Reading side-chain swaps in a nanobody designed against a hydrolase

The target is a hydrolase, or possibly one domain of it: MATLRAPRPERATSMPERIYLAGPMSPASFGLSEAPSDWDWNHPAFNRLAAQYRAQGYEVVNPAELDAEAGDVGDLEWHEYLRRDIKVLADCTRIVMLPGWHNSKGARLEHYIASELGFEVDYL

The starting binder is a nanobody of 116 residues: EVQLVESGGGLVQPGRSLTLSCAASGFTISFYAMGWYRQAPGKQRELVAAINGWITYYADSVKGRFTISRDNAKNSIYLQMNSLRPEDTALYYCAAHDFDLDKTYWGQGTQVTVSS

Here is the predicted structure of the unmutated complex.
Amino acid sequence: MATLRAPRPERATSMPERIYLAGPMSPASFGLSEAPSDWDWNHPAFNRLAAQYRAQGYEVVNPAELDAEAGDVGDLEWHEYLRRDIKVLADCTRIVMLPGWHNSKGARLEHYIASELGFEVDYL
Amino acid sequence: EVQLVESGGGLVQPGRSLTLSCAASGFTISFYAMGWYRQAPGKQRELVAAINGWITYYADSVKGRFTISRDNAKNSIYLQMNSLRPEDTALYYCAAHDFDLDKTYWGQGTQVTVSS
């Protein structure tokens, strides 16, 4: 796919720069089986970072926005969320790891896949 | 060997403040969820505050009064305890949670006593 698009004068790549944000959201790393009623799923941090990168001209995939679009958290099983996220991750070229990602099953898996796909990896 | 060493406990009057410290060795705290638990006489140990990356958790009984923080350069976490009450009297433990092993490492504890 990459070889058929005409390059733009100010760009050297055949793929758009699209950033995937990865990091902890769930309370599972604290041993909590249910989210407290005021648990924010780390959405403010994800949303703030997405806005910052978009202001710099990047396309950003923000899992907090994907979850909000789906409506209810928990409507899907884990593997269905994972399949959704992998499809979108595969269209990105850069991944940004939020602090605490080592204690997030999803973020660690996304980090491994992104690394194997040759992404640029940024650590916050 | 994994070690967690708490300090900063003591006897204080109600309404005063204390800062607890926990120095970790044998592992890098930024890779773990870190927390403070407490156990009062005759009661079960309870989670007071925890931190993983930018996410923090506080028990309802301490929200607005206690603040957990982390200093990765010193491989340490802290608990700032403001507006202390007699019911905060307990042995306070530092803990590290390893998600992969589903295991919690504990310190020896530091005593906080809030009394007139």

Numbering runs sequentially along each chain and follows no antibody scheme. The site combines helical target residues, including Ser29, Phe30, Ala45, Leu49, Lys105 and Arg108, with loop residues such as Trp39, Pro99, Gly100 and Asn103. The nanobody meets it with its three binding loops, CDR1, CDR2 and CDR3, and a little of its framework.

All structures and effects on binding here are computed, not measured, and reflect how a model judges the interface. Each design is made from, and compared with, the best one so far, called the parent sequence.

What does Trp54Glu + Ile55Val in CDR2 do? It is predicted to be very damaging. In the parent sequence, Trp54 lies against target Ala45, Leu49 and Pro99, and Ile55 against target Pro24, Phe30, Trp39 and Asn42. After the swaps, the model cannot place the binder reliably. Both reduce nonpolar surface and glutamate adds a charge, which may suit these largely hydrophobic patches poorly, but their effects cannot be separated.

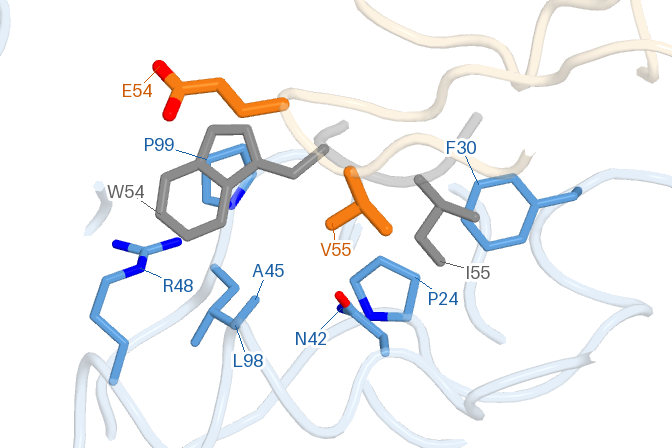
Trp54Glu + Ile55Val, with old side chains in gray, new ones in orange and target residues, including Phe30, Ala45 and Pro99, in blue. Throughout, dashed lines are the polar contacts of just the one model drawn; the text follows the consensus of the predictions, so the two can differ.

How does His97Tyr + Asp100Tyr in CDR3 fare? It is predicted to be advantageous and becomes the parent sequence. His97 only grazes target Ser29 and Asn103, whereas Tyr97 rests against Ser29. Position 100 trades a salt bridge with target Arg108 for packing against it, and binder Tyr57 gains contact with target Phe30. The added packing may outweigh the lost charge pair, though neither swap can take the credit alone.

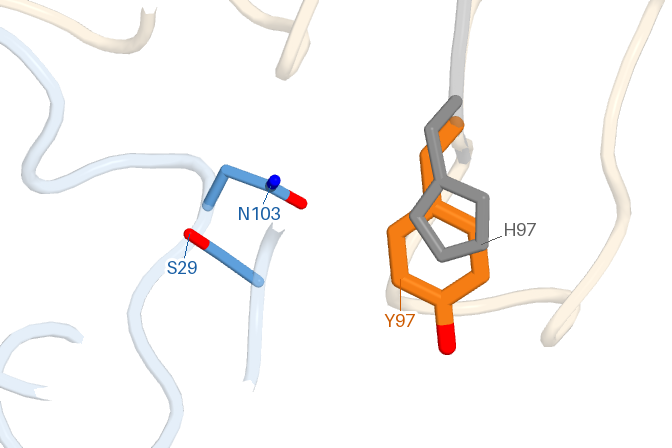
His97Tyr beside target Ser29 and Asn103.

What happens with Ala33Gln in CDR1? It is predicted to destabilize the complex severely. The methyl group of Ala33 sits against target Phe30, and with glutamine no dependable binding arrangement emerges. There is probably too little room beside that ring for a longer, polar side chain.

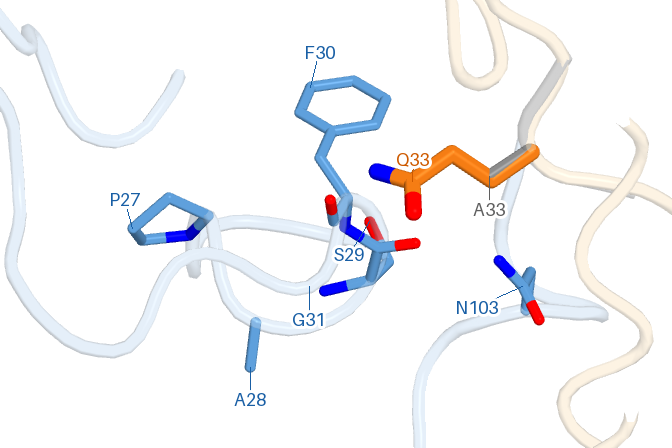
Ala33Gln laid onto the parent sequence's pose, near target Ser29, Phe30 and Gly31.

What about Tyr32Ser + Trp54Gly, spanning CDR1 and CDR2? This design ranks far worse, and its placement is uncertain. Tyr32 hardly reaches target Asn103, while Trp54 covers target Ala45, Leu49, Leu98 and Pro99. Glycine has no side chain to offer that patch, making it the likelier cause, although the pairing leaves this unproven.

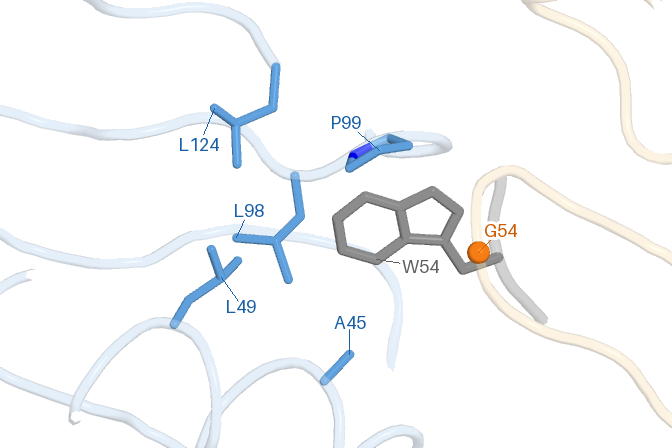
Trp54Gly with target Ala45, Leu49, Leu98, Pro99 and Leu124.

How does the model respond to Gly53Ala in CDR2? It rates the design much less likely to bind. Gly53 skims target Pro99 and Gly100, and the alanine version has no trustworthy pose. Such light contacts do not explain the result; the loop may need glycine's small size or its unusual backbone angles.

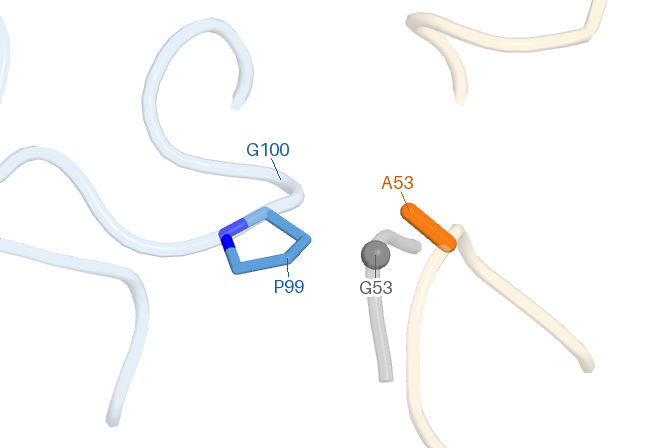
Gly53Ala next to target Pro99 and Gly100.

What follows from Asn52Tyr, also in CDR2? The swap is predicted to be very harmful. Asn52 fits against target Phe30 and Gly100 and hydrogen bonds to the latter's backbone. With tyrosine the model finds no convincing complex, plausibly because the ring crowds this spot and cannot reproduce the amide's bond.

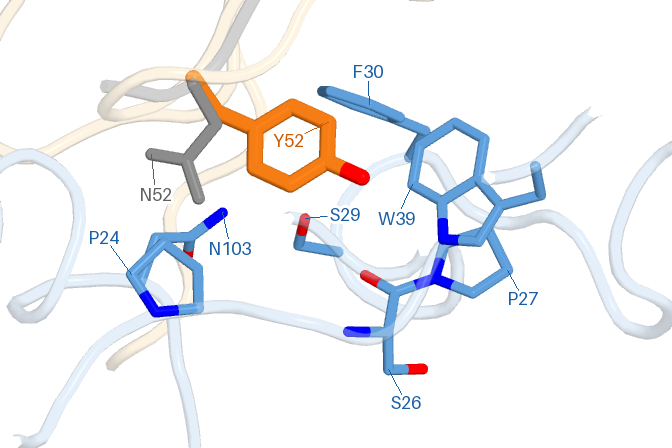
Asn52Tyr superimposed on the parent sequence's pose, among target Pro24, Ser29, Phe30 and Trp39.

Where does Thr56Leu in CDR2 rank? It is predicted to be tolerated, ranking about level with the parent sequence, and is not carried forward. Threonine and leucine alike only brush target Phe30 and Trp39, so the extra hydrophobic surface seems to go unused.

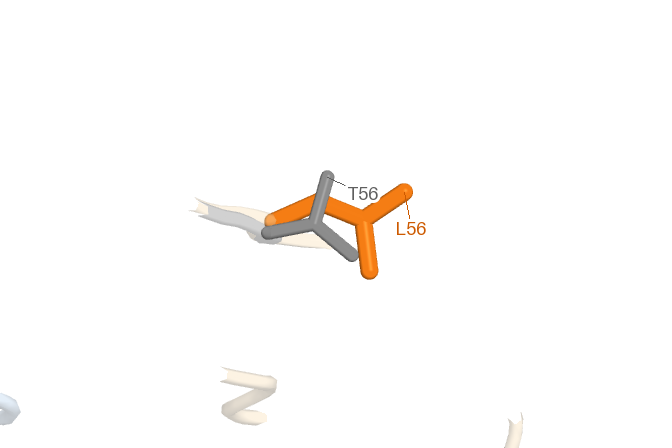
Thr56Leu, with no target residue near enough to be drawn.

And Ile51Leu in the same loop? It is predicted to be harmless but brings no clear gain, so Ile51 stays. Either side chain makes only glancing contact with target Phe30, consistent with a conservative swap at the margin of the interface.

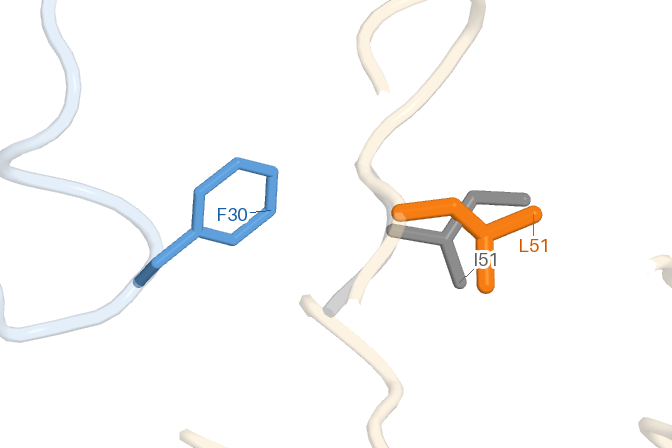
Ile51Leu near target Phe30.

What does Phe99Met in CDR3 do? It is predicted to stabilize the complex and joins the parent sequence. Phe99 leans on target Asn103 and Lys105, with a backbone hydrogen bond to Asn103. Met99 keeps that bond and nestles among target Ala28, Ser29, Asn103 and Ser104. A flexible, unbranched chain may follow this surface more closely than a rigid ring can.

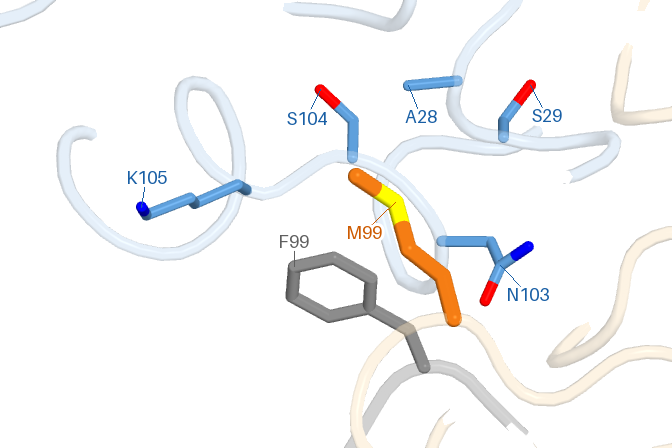
Phe99Met among target Ala28, Ser29, Asn103, Ser104 and Lys105.

How does Ala33Ser + Tyr97Pro, in CDR1 and CDR3, compare? It ranks far worse, with no reliable pose. In the parent sequence, Ala33 meets target Phe30 and Tyr97 lies along target Ser29, Phe30 and Gly31. Serine brings a hydroxyl to a nonpolar contact, while proline removes the aromatic ring and constrains the backbone. Either or both could be responsible.

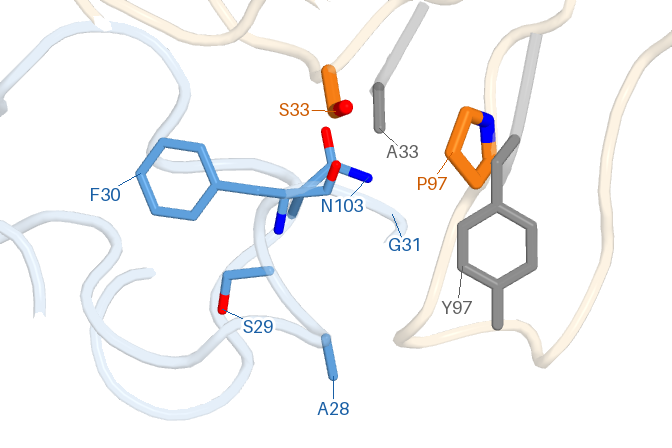
Ala33Ser + Tyr97Pro around target Ser29, Phe30 and Gly31.

What is the effect of Ala33Ile + Ile55Tyr, in CDR1 and CDR2? The pair is predicted to be highly damaging. Both original residues touch target Phe30, and Ile55 also reaches target Pro24, Met25, Trp39 and Asn42. With both enlarged, the model loses confidence in where the binder sits. Overfilling the space around Phe30 is a reasonable guess, with each swap's share unknown.

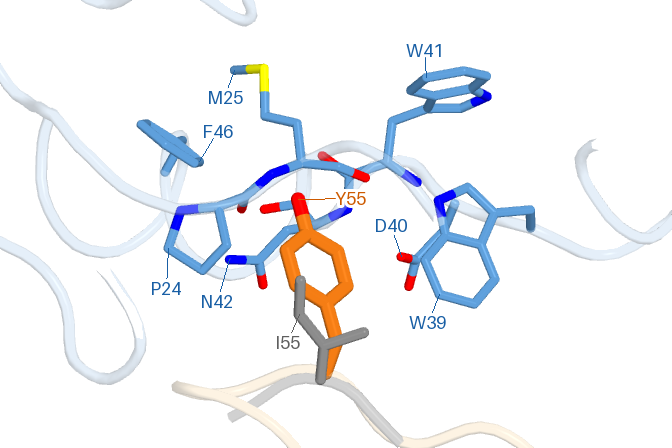
Ile55Tyr laid onto the parent sequence's pose, near target Pro24, Met25, Trp39 and Asn42.

What comes of Trp54Glu + Tyr97Phe, in CDR2 and CDR3? This design is less likely to bind, by the model. Where Trp54 spans target Ala45, Leu49, Leu98 and Pro99, Glu54 scarcely reaches Pro99. Phe97 still lies against target Ser29 and Gly31 and makes a backbone hydrogen bond to target Asn103, but gives up target Phe30. The uncovered hydrophobic patch looks like the larger cost, though the swaps are not tested separately.

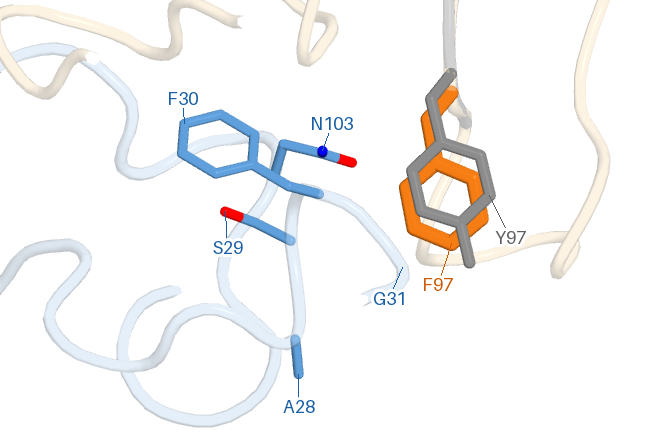
Tyr97Phe beside target Ser29, Phe30, Gly31 and Asn103.

How does Asn52Tyr + Tyr57Val in CDR2 turn out? It is predicted to destabilize the complex greatly, leaving no credible pose. Asn52 here hydrogen bonds to target Ser29 and the backbone of target Gly100, and Tyr57 stretches across target Phe30, Leu32, Pro36 and Trp39. Since Asn52Tyr ranks far worse even alone, this says little about valine at 57.

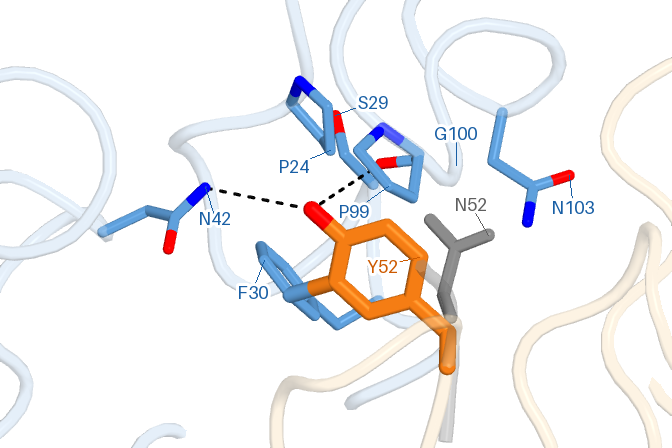
Asn52Tyr with target Ser29, Phe30, Gly100 and Asn103.

What happens with Tyr100Met in CDR3? It is predicted to be helpful and is carried forward. In the current parent sequence Tyr100 only grazes target Arg108, whereas Met100 lies against both target Lys105 and Arg108. Lysine and arginine have hydrocarbon stems beneath their charged tips, which may make good partners for a pliable nonpolar chain.

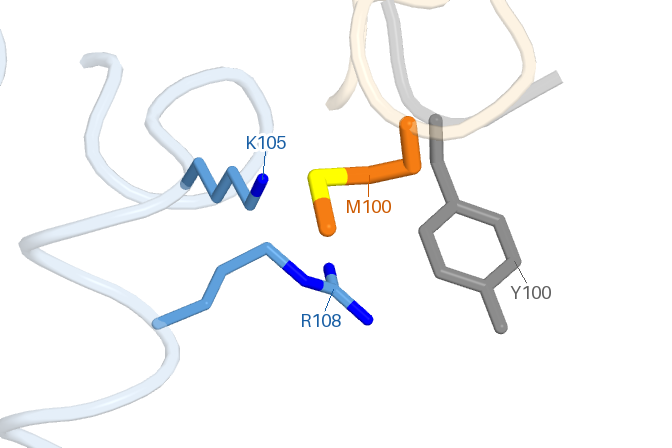
Tyr100Met next to target Lys105 and Arg108.

Where does Phe31Ile + Asn52Asp, in CDR1 and CDR2, land? It ranks far worse, and the binder cannot be placed with confidence. Phe31 rests on target His102 in the parent sequence, and Asn52 bonds to the backbone of target Gly100. Isoleucine lacks the flat ring, while aspartate keeps asparagine's shape but gains a charge and loses the hydrogen bond donor. Either change might account for the drop.

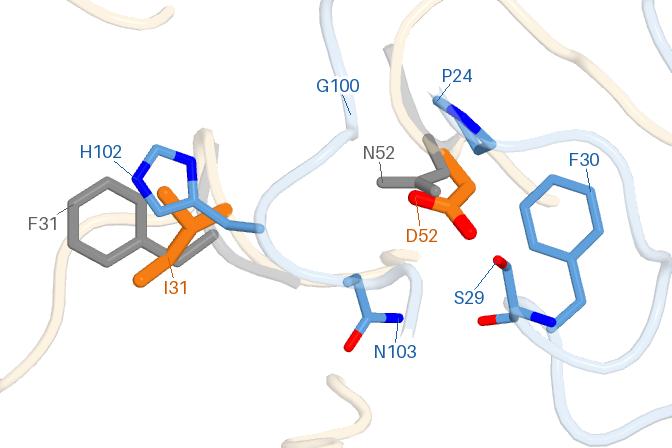
Phe31Ile + Asn52Asp overlaid on the parent sequence's pose, with target Phe30, Gly100 and His102.

What about Ile51Leu + Asn52Tyr in CDR2? The combination is predicted to be very harmful, and no dependable complex results. Ile51 is marginal to target Phe30, while Asn52 is lodged against target Phe30 and Gly100. The earlier single swaps point to the tyrosine, since Ile51Leu alone makes little difference.

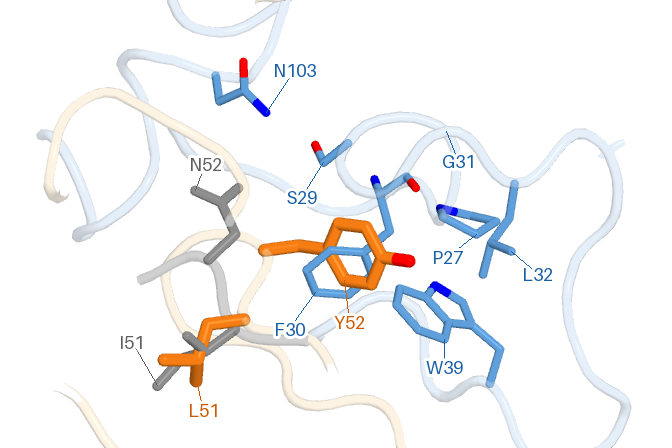
Ile51Leu + Asn52Tyr laid onto the parent sequence's pose, near target Ser29, Phe30 and Trp39.

How does Tyr97Trp in CDR3 fare? It is much less likely to bind, by the model. Trp97 retains tyrosine's contacts with target Ser29, Phe30 and Gly31 and adds Ala28, but loses the backbone hydrogen bond to target Asn103. Meanwhile binder Met99 loses target Ala28, and binder Met100 loses target Lys105. The larger ring appears to gain its contact by displacing the rest of the loop.

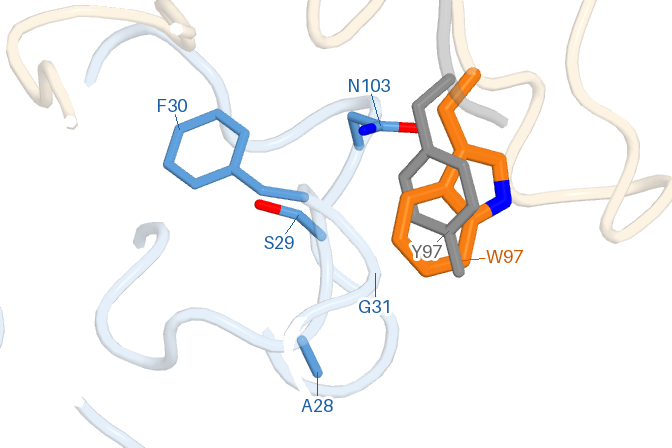
Tyr97Trp among target Ala28, Ser29, Phe30, Gly31 and Asn103.

What does Asn52Ile in CDR2 do? It is predicted to be damaging. Ile52 still meets target Phe30 and Gly100 and adds Asn103, but the hydrogen bond to the Gly100 backbone disappears, and binder Tyr57 loses target Phe30. Isoleucine seems to fit the space without replacing the amide's polar role.

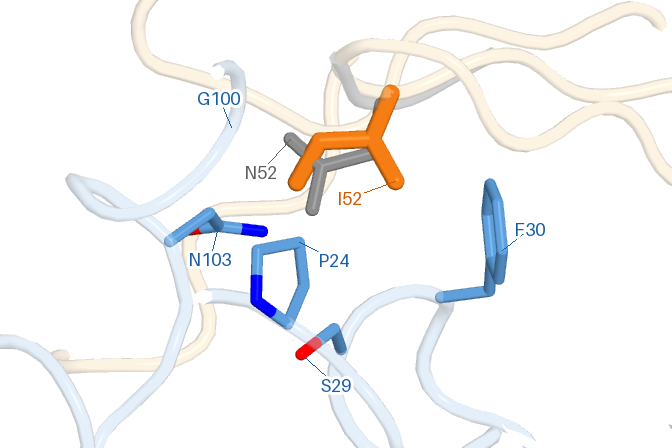
Asn52Ile with target Phe30, Gly100 and Asn103.

The best design overall carries His97Tyr + Phe99Met + Asp100Met, ranks far better than the start and has a confidently predicted interface: EVQLVESGGGLVQPGRSLTLSCAASGFTISFYAMGWYRQAPGKQRELVAAINGWITYYADSVKGRFTISRDNAKNSIYLQMNSLRPEDTALYYCAAYDMMLDKTYWGQGTQVTVSS

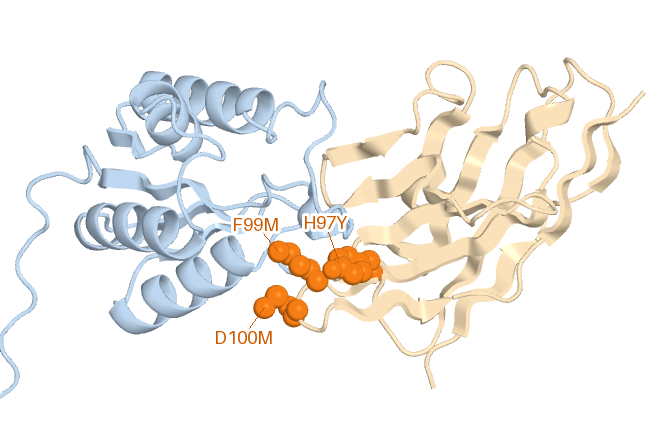
The whole final complex, with the target in pale blue, the binder in pale orange and side chains that differ from the start as orange spheres.

The predictions favor a binder that surrounds target Phe30 closely, with small Ala33 and Ala50 and larger Ile55, Tyr57 and Tyr97. In CDR2 they favor a compact amide at 52 to bond with the target backbone, glycine at 53 and, judging from paired swaps, tryptophan at 54 over the hydrophobic patch around target Leu49. In CDR3 they favor flexible methionines at 99 and 100, along target Asn103 to Lys105 and Arg108. Binder Phe31 on target His102 and a salt bridge from framework Lys63 to target Asp38 complete the modelled interface, though neither is tested alone.

Leucine at binder position 51 or 56 changes little. By these predictions, the things to avoid are added bulk at 33, 52 or 53, loss of the hydrogen bond at 52, tryptophan at 97 and, less certainly, a tiny or acidic residue at 54.